# Minibinder mutations against a Thermithiobacillus DUF2007 domain-containing protein

Target sequence: MRKIYQAANLFEAQILRDRLEAAHLRAEVFNAHAHSAAGALPVTEIYPEVWILEDNDWDLALRVLGEYQAELQAGNQCERRCQKCGEMVPGNFASCWNCGTELAEDC

Starting binder sequence: DSFFRFLRRLLRFVDKSPNSRRVRRIKKIIKRMMKIASKLSPEQRRRLRKKFYEYFDYILYLIRKLEKELADDHDDQ

Backbone model:
Amino acid sequence: MRKIYQAANLFEAQILRDRLEAAHLRAEVFNAHAHSAAGALPVTEIYPEVWILEDNDWDLALRVLGEYQAELQAGNQCERRCQKCGEMVPGNFASCWNCGTELAEDC
Amino acid sequence: DSFFRFLRRLLRFVDKSPNSRRVRRIKKIIKRMMKIASKLSPEQRRRLRKKFYEYFDYILYLIRKLEKELADDHDDQ
């Protein structure tokens, strides 16, 4: 097995693992106890790692990683308030995540 | 289903944090994803998984802001 990514926090590692598993690639997260995004800062400089279990999956796993990184780069540049429910919605969403109201324009 | 197990794991993880406005928003988003997904078949969930990635990206954005706030664990001017 082979390390493909060092995540900034446990949530990032788990989300990337989920994307890999959705593509039918076996992946594991190591150093999961090093920190928690929701409850604590990293205690050390040891970060969660995402590993691909099957070496033959490497090229497909790199494609999944590349798509993930591209989506993050294209992600939230602004937020706007839903006119119906008042929740903050990322500018790249076509509709409110809370109430489903379509939002007229991107930021 | 592995998608629901993943969402429940995330929700439990966030529940351990102090109940701030940002934490409440993260919880709401996760609960909304679970509600939407519960109306879909496992096949529909697989086909629509890329749609849910927009939600995950927003959750990561909010988590990074939360981590920065905790790292600055002092009054900010």

All structures and outcomes here were predicted by a model, and binding was never measured.

## Design 1: I29→T + R49→Q

Mutating binder I29→T in helix 2 and R49→Q in helix 3 sharply decreased predicted affinity. In the parent, I29 lay against target W97, while R49 formed a salt bridge with target D18 and touched A22. The mutant could not be placed reliably, and neither mutation could be blamed alone. Both were dropped.

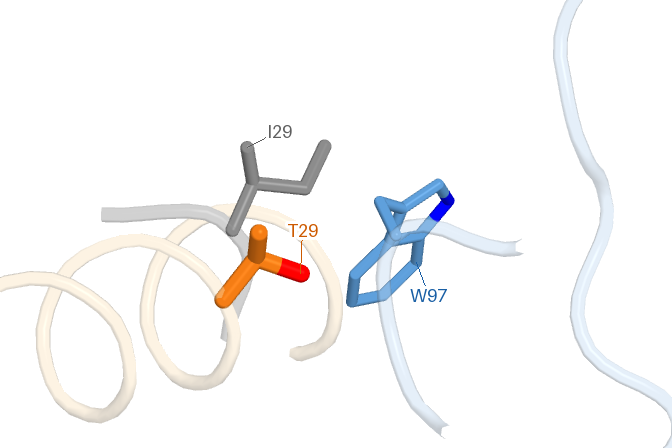
I29→T overlaid on the parent's pose, with the old side chain gray, the new one orange and target W97 blue. Here and below, any dashes link polar atoms that lie close in one sampled model; a bond that most other predictions lack is treated as absent in the text.

## Design 2: E54→Q

With E54→Q in helix 3, the design scored above the parent and replaced it. Glutamine kept the contact with target F93 and added a hydrogen bond to the backbone of N92, while binder F13 reached target L41. Shedding a negative charge may have suited this acidic target.

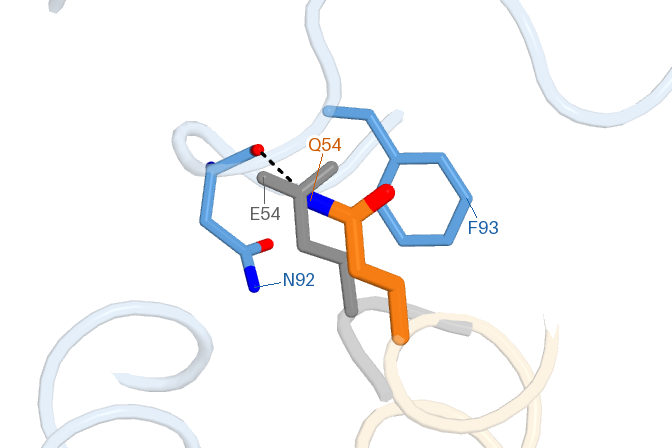
E54→Q beside target N92 and F93.

## Design 3: L60→W

L60→W, in helix 3, scored far below the parent and was discarded. Leucine had nestled among target F11, E12 and I15. With tryptophan, no dependable binding arrangement emerged, suggesting that the indole was too bulky for the site.

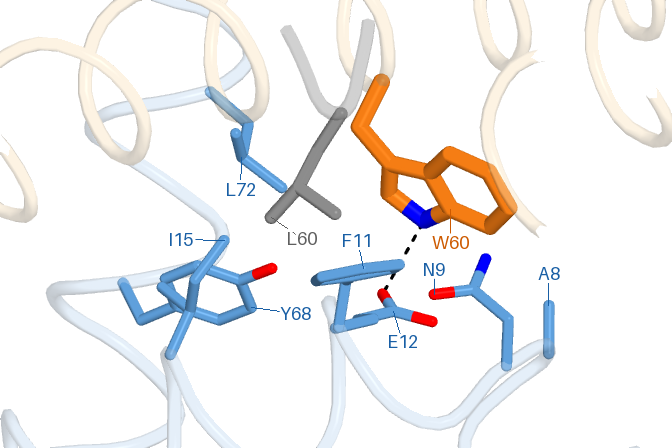
L60→W among target F11, E12, I15, Y68 and L72.

## Design 4: F6→I

Predicted affinity increased with F6→I in helix 1, and the mutation was kept. Phenylalanine had touched target F11, Q14 and I15; isoleucine touched Q14, I15 and D18. Binder S2 also gained a hydrogen bond to target D18, perhaps because the smaller hydrophobic side chain let the helix settle closer.

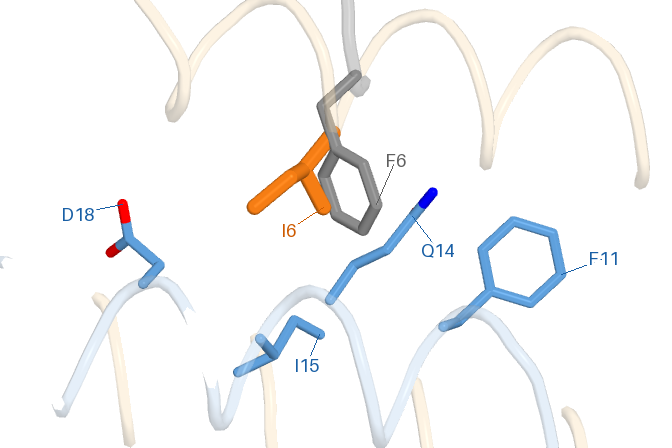
F6→I with target F11, Q14, I15 and D18.

## Design 5: R32→E

The helix 2 charge reversal R32→E decreased predicted affinity, so arginine stayed. It had hydrogen-bonded to the backbone of target N98, whereas glutamate only grazed W97. Binder R25 also lost its salt bridge to target E79, and binder Y55 its hydrogen bond to the target W97 backbone. An acid here probably unsettled the surrounding patch.

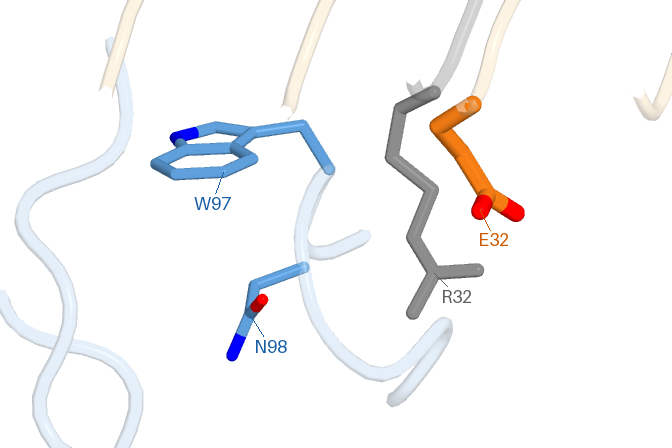
R32→E near target W97 and N98.

## Design 6: K28→P

A large decrease in predicted affinity followed K28→P in helix 2, and the parent was retained. Lysine had paired with target E87 and rested on W97; the mutant's placement was uncertain. Proline cannot form that salt bridge and lacks a backbone NH, so it may also have distorted the helix.

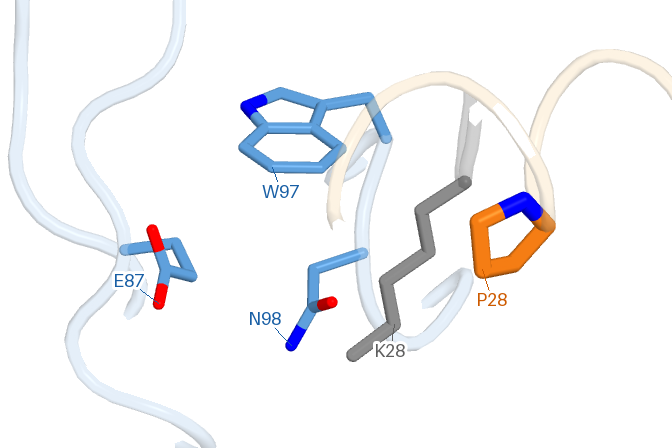
K28→P with target E87, W97 and N98.

## Design 7: L10→G

L10→G in helix 1 scored above the parent and was carried forward. Leucine had leaned on target F11, which glycine hardly reached. However, binder I6 and I59 now met that ring, and binder R9 met target L10. Removing the side chain may have made room for target F11, outweighing the loss of binder Y55's hydrogen bond to target W97 and binder L60's contact with target I15.

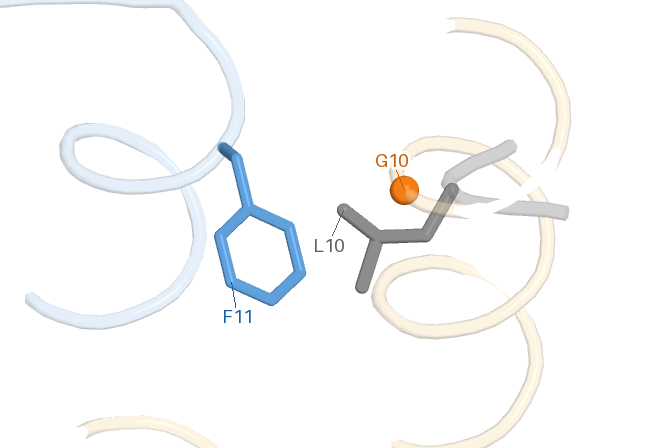
Binder L10→G next to target F11.

## Design 8: E67→Q

The helix 3 mutation E67→Q increased predicted affinity, giving a new parent. Glutamine preserved the packing and hydrogen bond with target N9 and added a hydrogen bond to the A8 backbone. Unlike a carboxylate, its amide can donate to a backbone carbonyl, which plausibly explained the gain even though binder Q54 slipped off target F93.

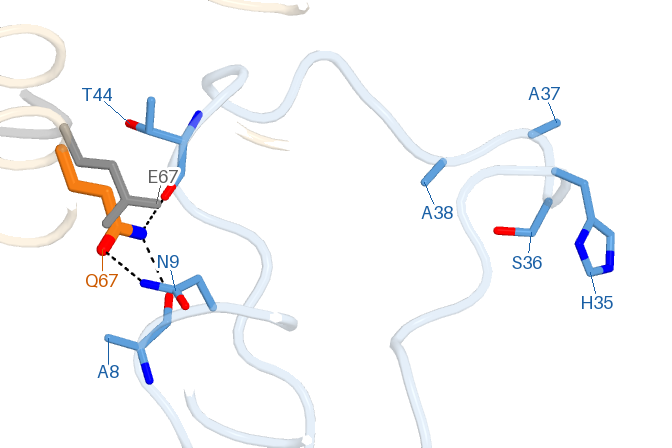
E67→Q with nearby target residues, including A8 and N9.

## Design 9: F3→L

F3→L, early in helix 1, left predicted affinity essentially unchanged and was not kept. Phenylalanine had only brushed target D18, and leucine made no lasting contact, consistent with a peripheral position. Elsewhere, binder K16 reached target E45, while binder K28 lost a hydrogen bond to target N98.

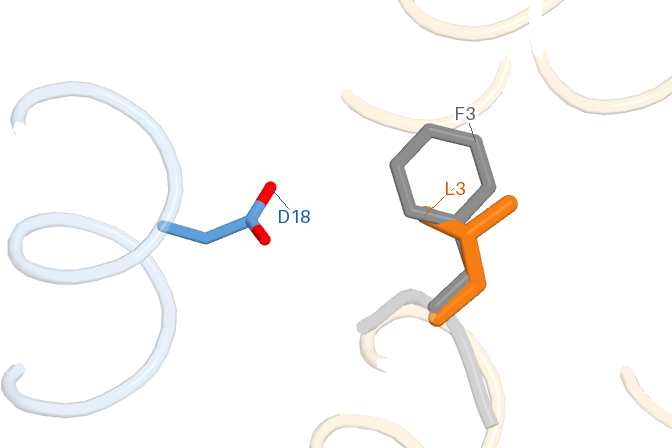
F3→L near target D18.

## Design 10: R9→Y + L70→K

Combining R9→Y in helix 1 with L70→K in helix 3 gave a design that scored about level with the parent, which stayed. Arginine had contacted target L10 and F11, whereas tyrosine contacted L10 and Q14. Neither residue at binder position 70 engaged the target consistently. A new salt bridge between binder D57 and target R19 brought no net gain.

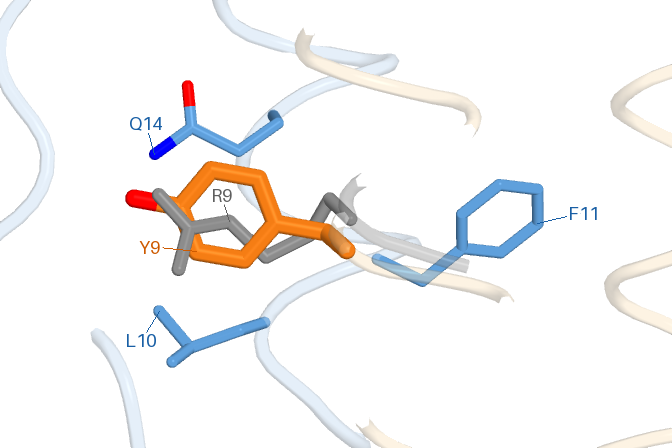
R9→Y with target L10, F11 and Q14.

## Design 11: K65→R

Predicted affinity held steady with K65→R in helix 3, and lysine was retained. The swap conserved the charge at a position where neither side chain made regular contact with the target. Binder K28 again lost its hydrogen bond to target N98, at no apparent cost.

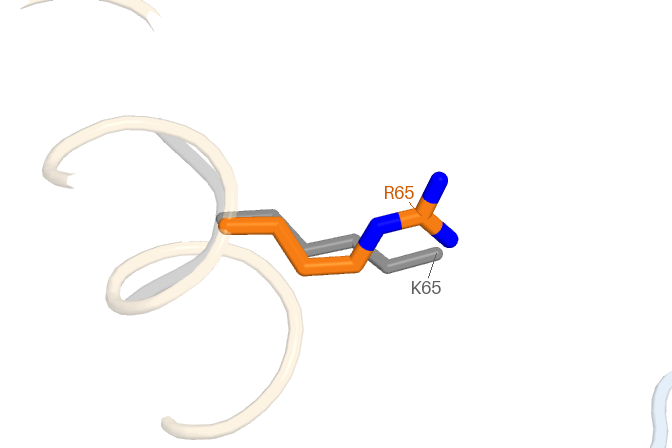
K65→R, with no target residue close enough to draw.

## Design 12: R9→L + F13→I

The helix 1 pair R9→L + F13→I scored above the parent, and both were adopted. Position 9 kept target L10 and exchanged F11 for Q14, while position 13 moved from target N9 to F11. Binder R64 and A71 gained contacts with target A8 and V43, respectively, and the K28 hydrogen bond to target N98 disappeared. Compact aliphatic side chains may have fitted better around target L10 and F11, although neither mutation was tested alone.

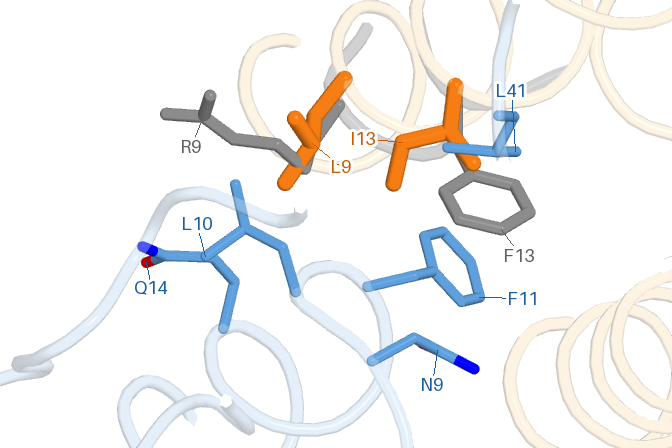
R9→L + F13→I with target N9, L10, F11, Q14 and L41.

## Design 13: L60→V

Shortening the helix 3 side chain with L60→V made little difference to predicted affinity, and the parent stood. Valine touched target F11, E12 and L72 just as leucine had, suggesting that a smaller branched residue sufficed. Binder Q67 gained packing against target N9, while binder L70 lost target L41.

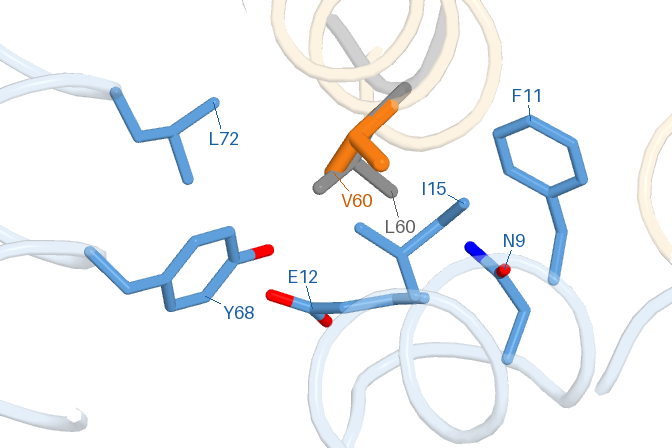
L60→V among target F11, E12, I15, Y68 and L72.

## Design 14: K16→Y

K16→Y in helix 1 scored on a par with the parent and was set aside. The contact merely shifted along a target loop, from A40 to G39. These small residues probably offered an aromatic ring little extra surface to bury.

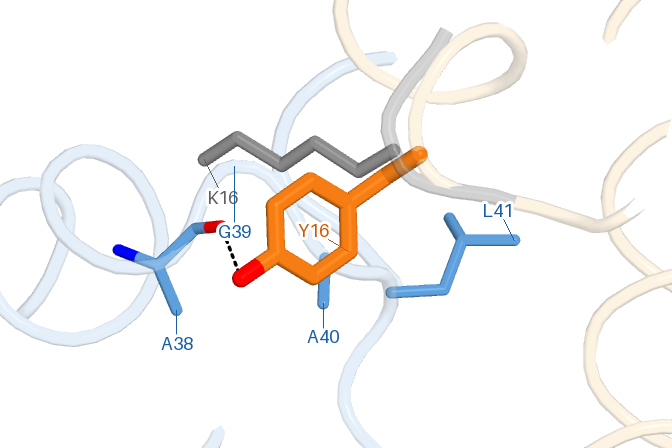
K16→Y beside target A38, G39, A40 and L41.

## Design 15: Y53→R + L60→I + Y61→I

Together, Y53→R + L60→I + Y61→I in helix 3 increased predicted affinity, and this design became the parent. I60 kept target F11, E12 and L72 and added I15 and Y68. I61 kept target N76 and added G75. R53 stayed against target R19, now a like charge, and gave up tyrosine's hydrogen bond to D18.

Elsewhere, binder Q54 regained its hydrogen bond to target N92, and binder F56 and Q67 picked up target F11 and A8, respectively. Binder R49 lost target D18 and A22, and binder R64 lost target A8. Fuller hydrophobic packing may have outweighed the polar losses, but the mutations' separate contributions were unresolved.

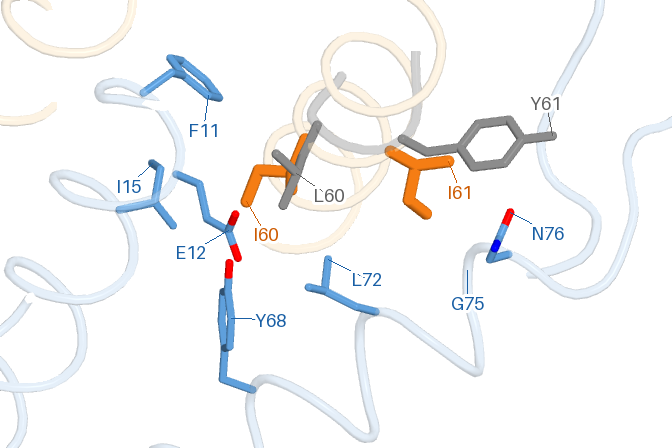
L60→I + Y61→I with target F11, E12, I15, Y68, L72, G75 and N76.

## Design 16: I60→M

The design carrying I60→M in helix 3 scored below the parent and was dropped. Methionine held target F11, E12 and L72 but lost I15 and Y68, and binder Q67 no longer packed against target A8. A flexible, unbranched chain seemed to fill the site less well than isoleucine.

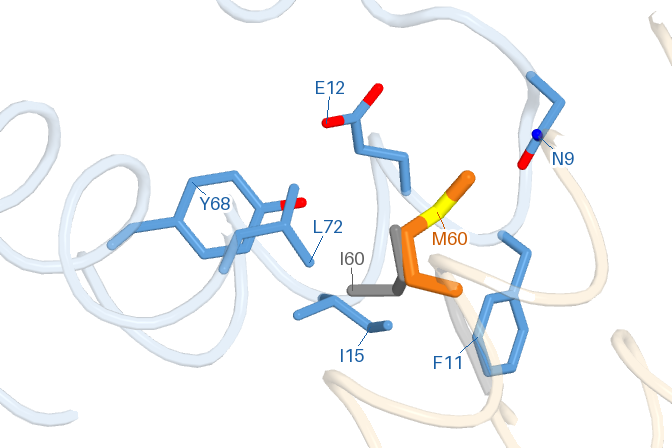
I60→M among target F11, E12, I15, Y68 and L72.

## Design 17: K16→R

No appreciable change in predicted affinity came from K16→R in helix 1, so lysine remained. Both side chains only skimmed target A38 and A40, nonpolar residues that offered no salt bridge to either.

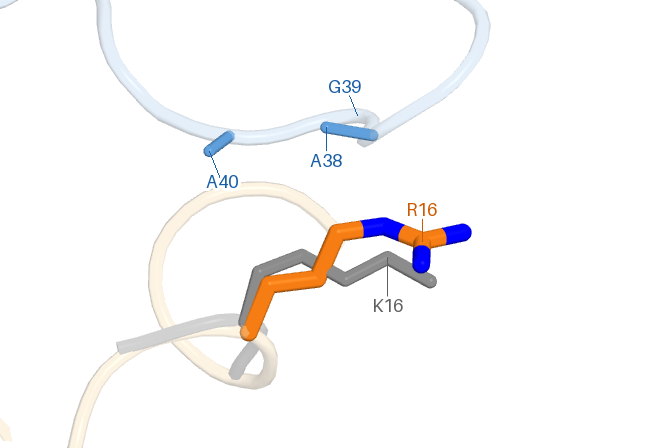
K16→R near target A38, G39 and A40.

## Design 18: Q54→R

Q54→R in helix 3 scored about the same as the parent and was not adopted. Arginine lay against target N92 and F93 without glutamine's hydrogen bond to the N92 backbone. The earlier gain at this position may therefore have owed more to removing the acid than to forming that bond.

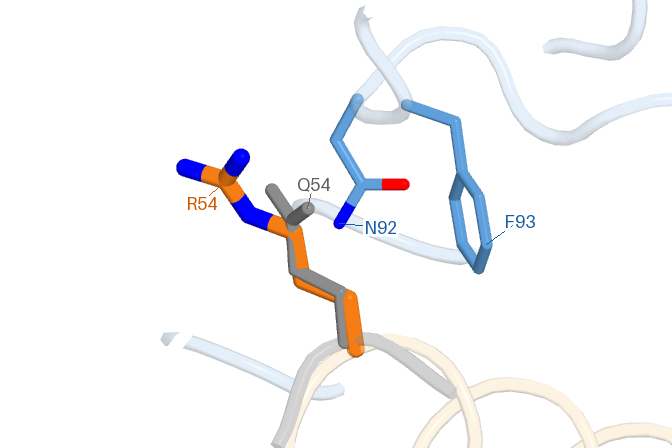
Q54→R beside target N92 and F93.

## The final design and what the predictions favored

Design 15 was the best overall and scored far above the start. It carried F6→I + R9→L + L10→G + F13→I + Y53→R + E54→Q + L60→I + Y61→I + E67→Q.

Final binder sequence: DSFFRILRLGLRIVDKSPNSRRVRRIKKIIKRMMKIASKLSPEQRRRLRKKFRQYFDYIIILIRKLQKELADDHDDQ

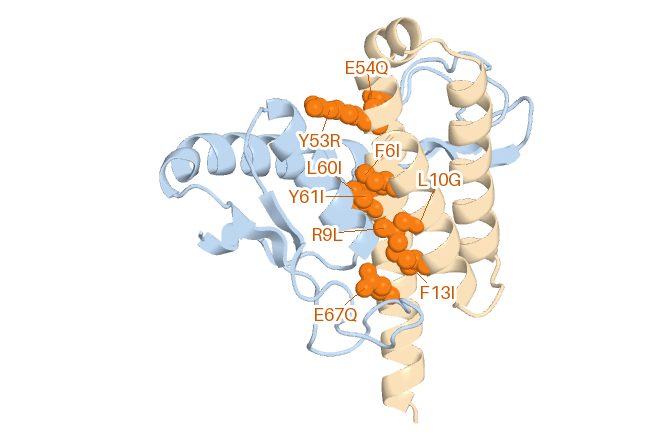
The final complex, with the target pale blue, the binder pale orange and side chains that differ from the start as orange spheres.

The predictions favored a closely fitted hydrophobic surface around target F11 and I15, built from binder I6, I13, F56, I59, I60 and I63, with glycine at position 10 apparently leaving room. Position 60 did best with a branched aliphatic side chain.

A second patch, around target F93 and W97, held binder I29 and the aromatic Y55 and Y58, flanked by salt bridges from binder R25 and K28 to target E79 and E87. Glutamine at binder position 67, glutamine or arginine at 54, and arginine at 32 were preferred to glutamate. The substitutions tried at 3, 16 and 65 mattered little.

The predictions argued against acids at binder positions 32, 54 and 67, tryptophan or methionine at 60, proline at 28, and the combination I29→T + R49→Q.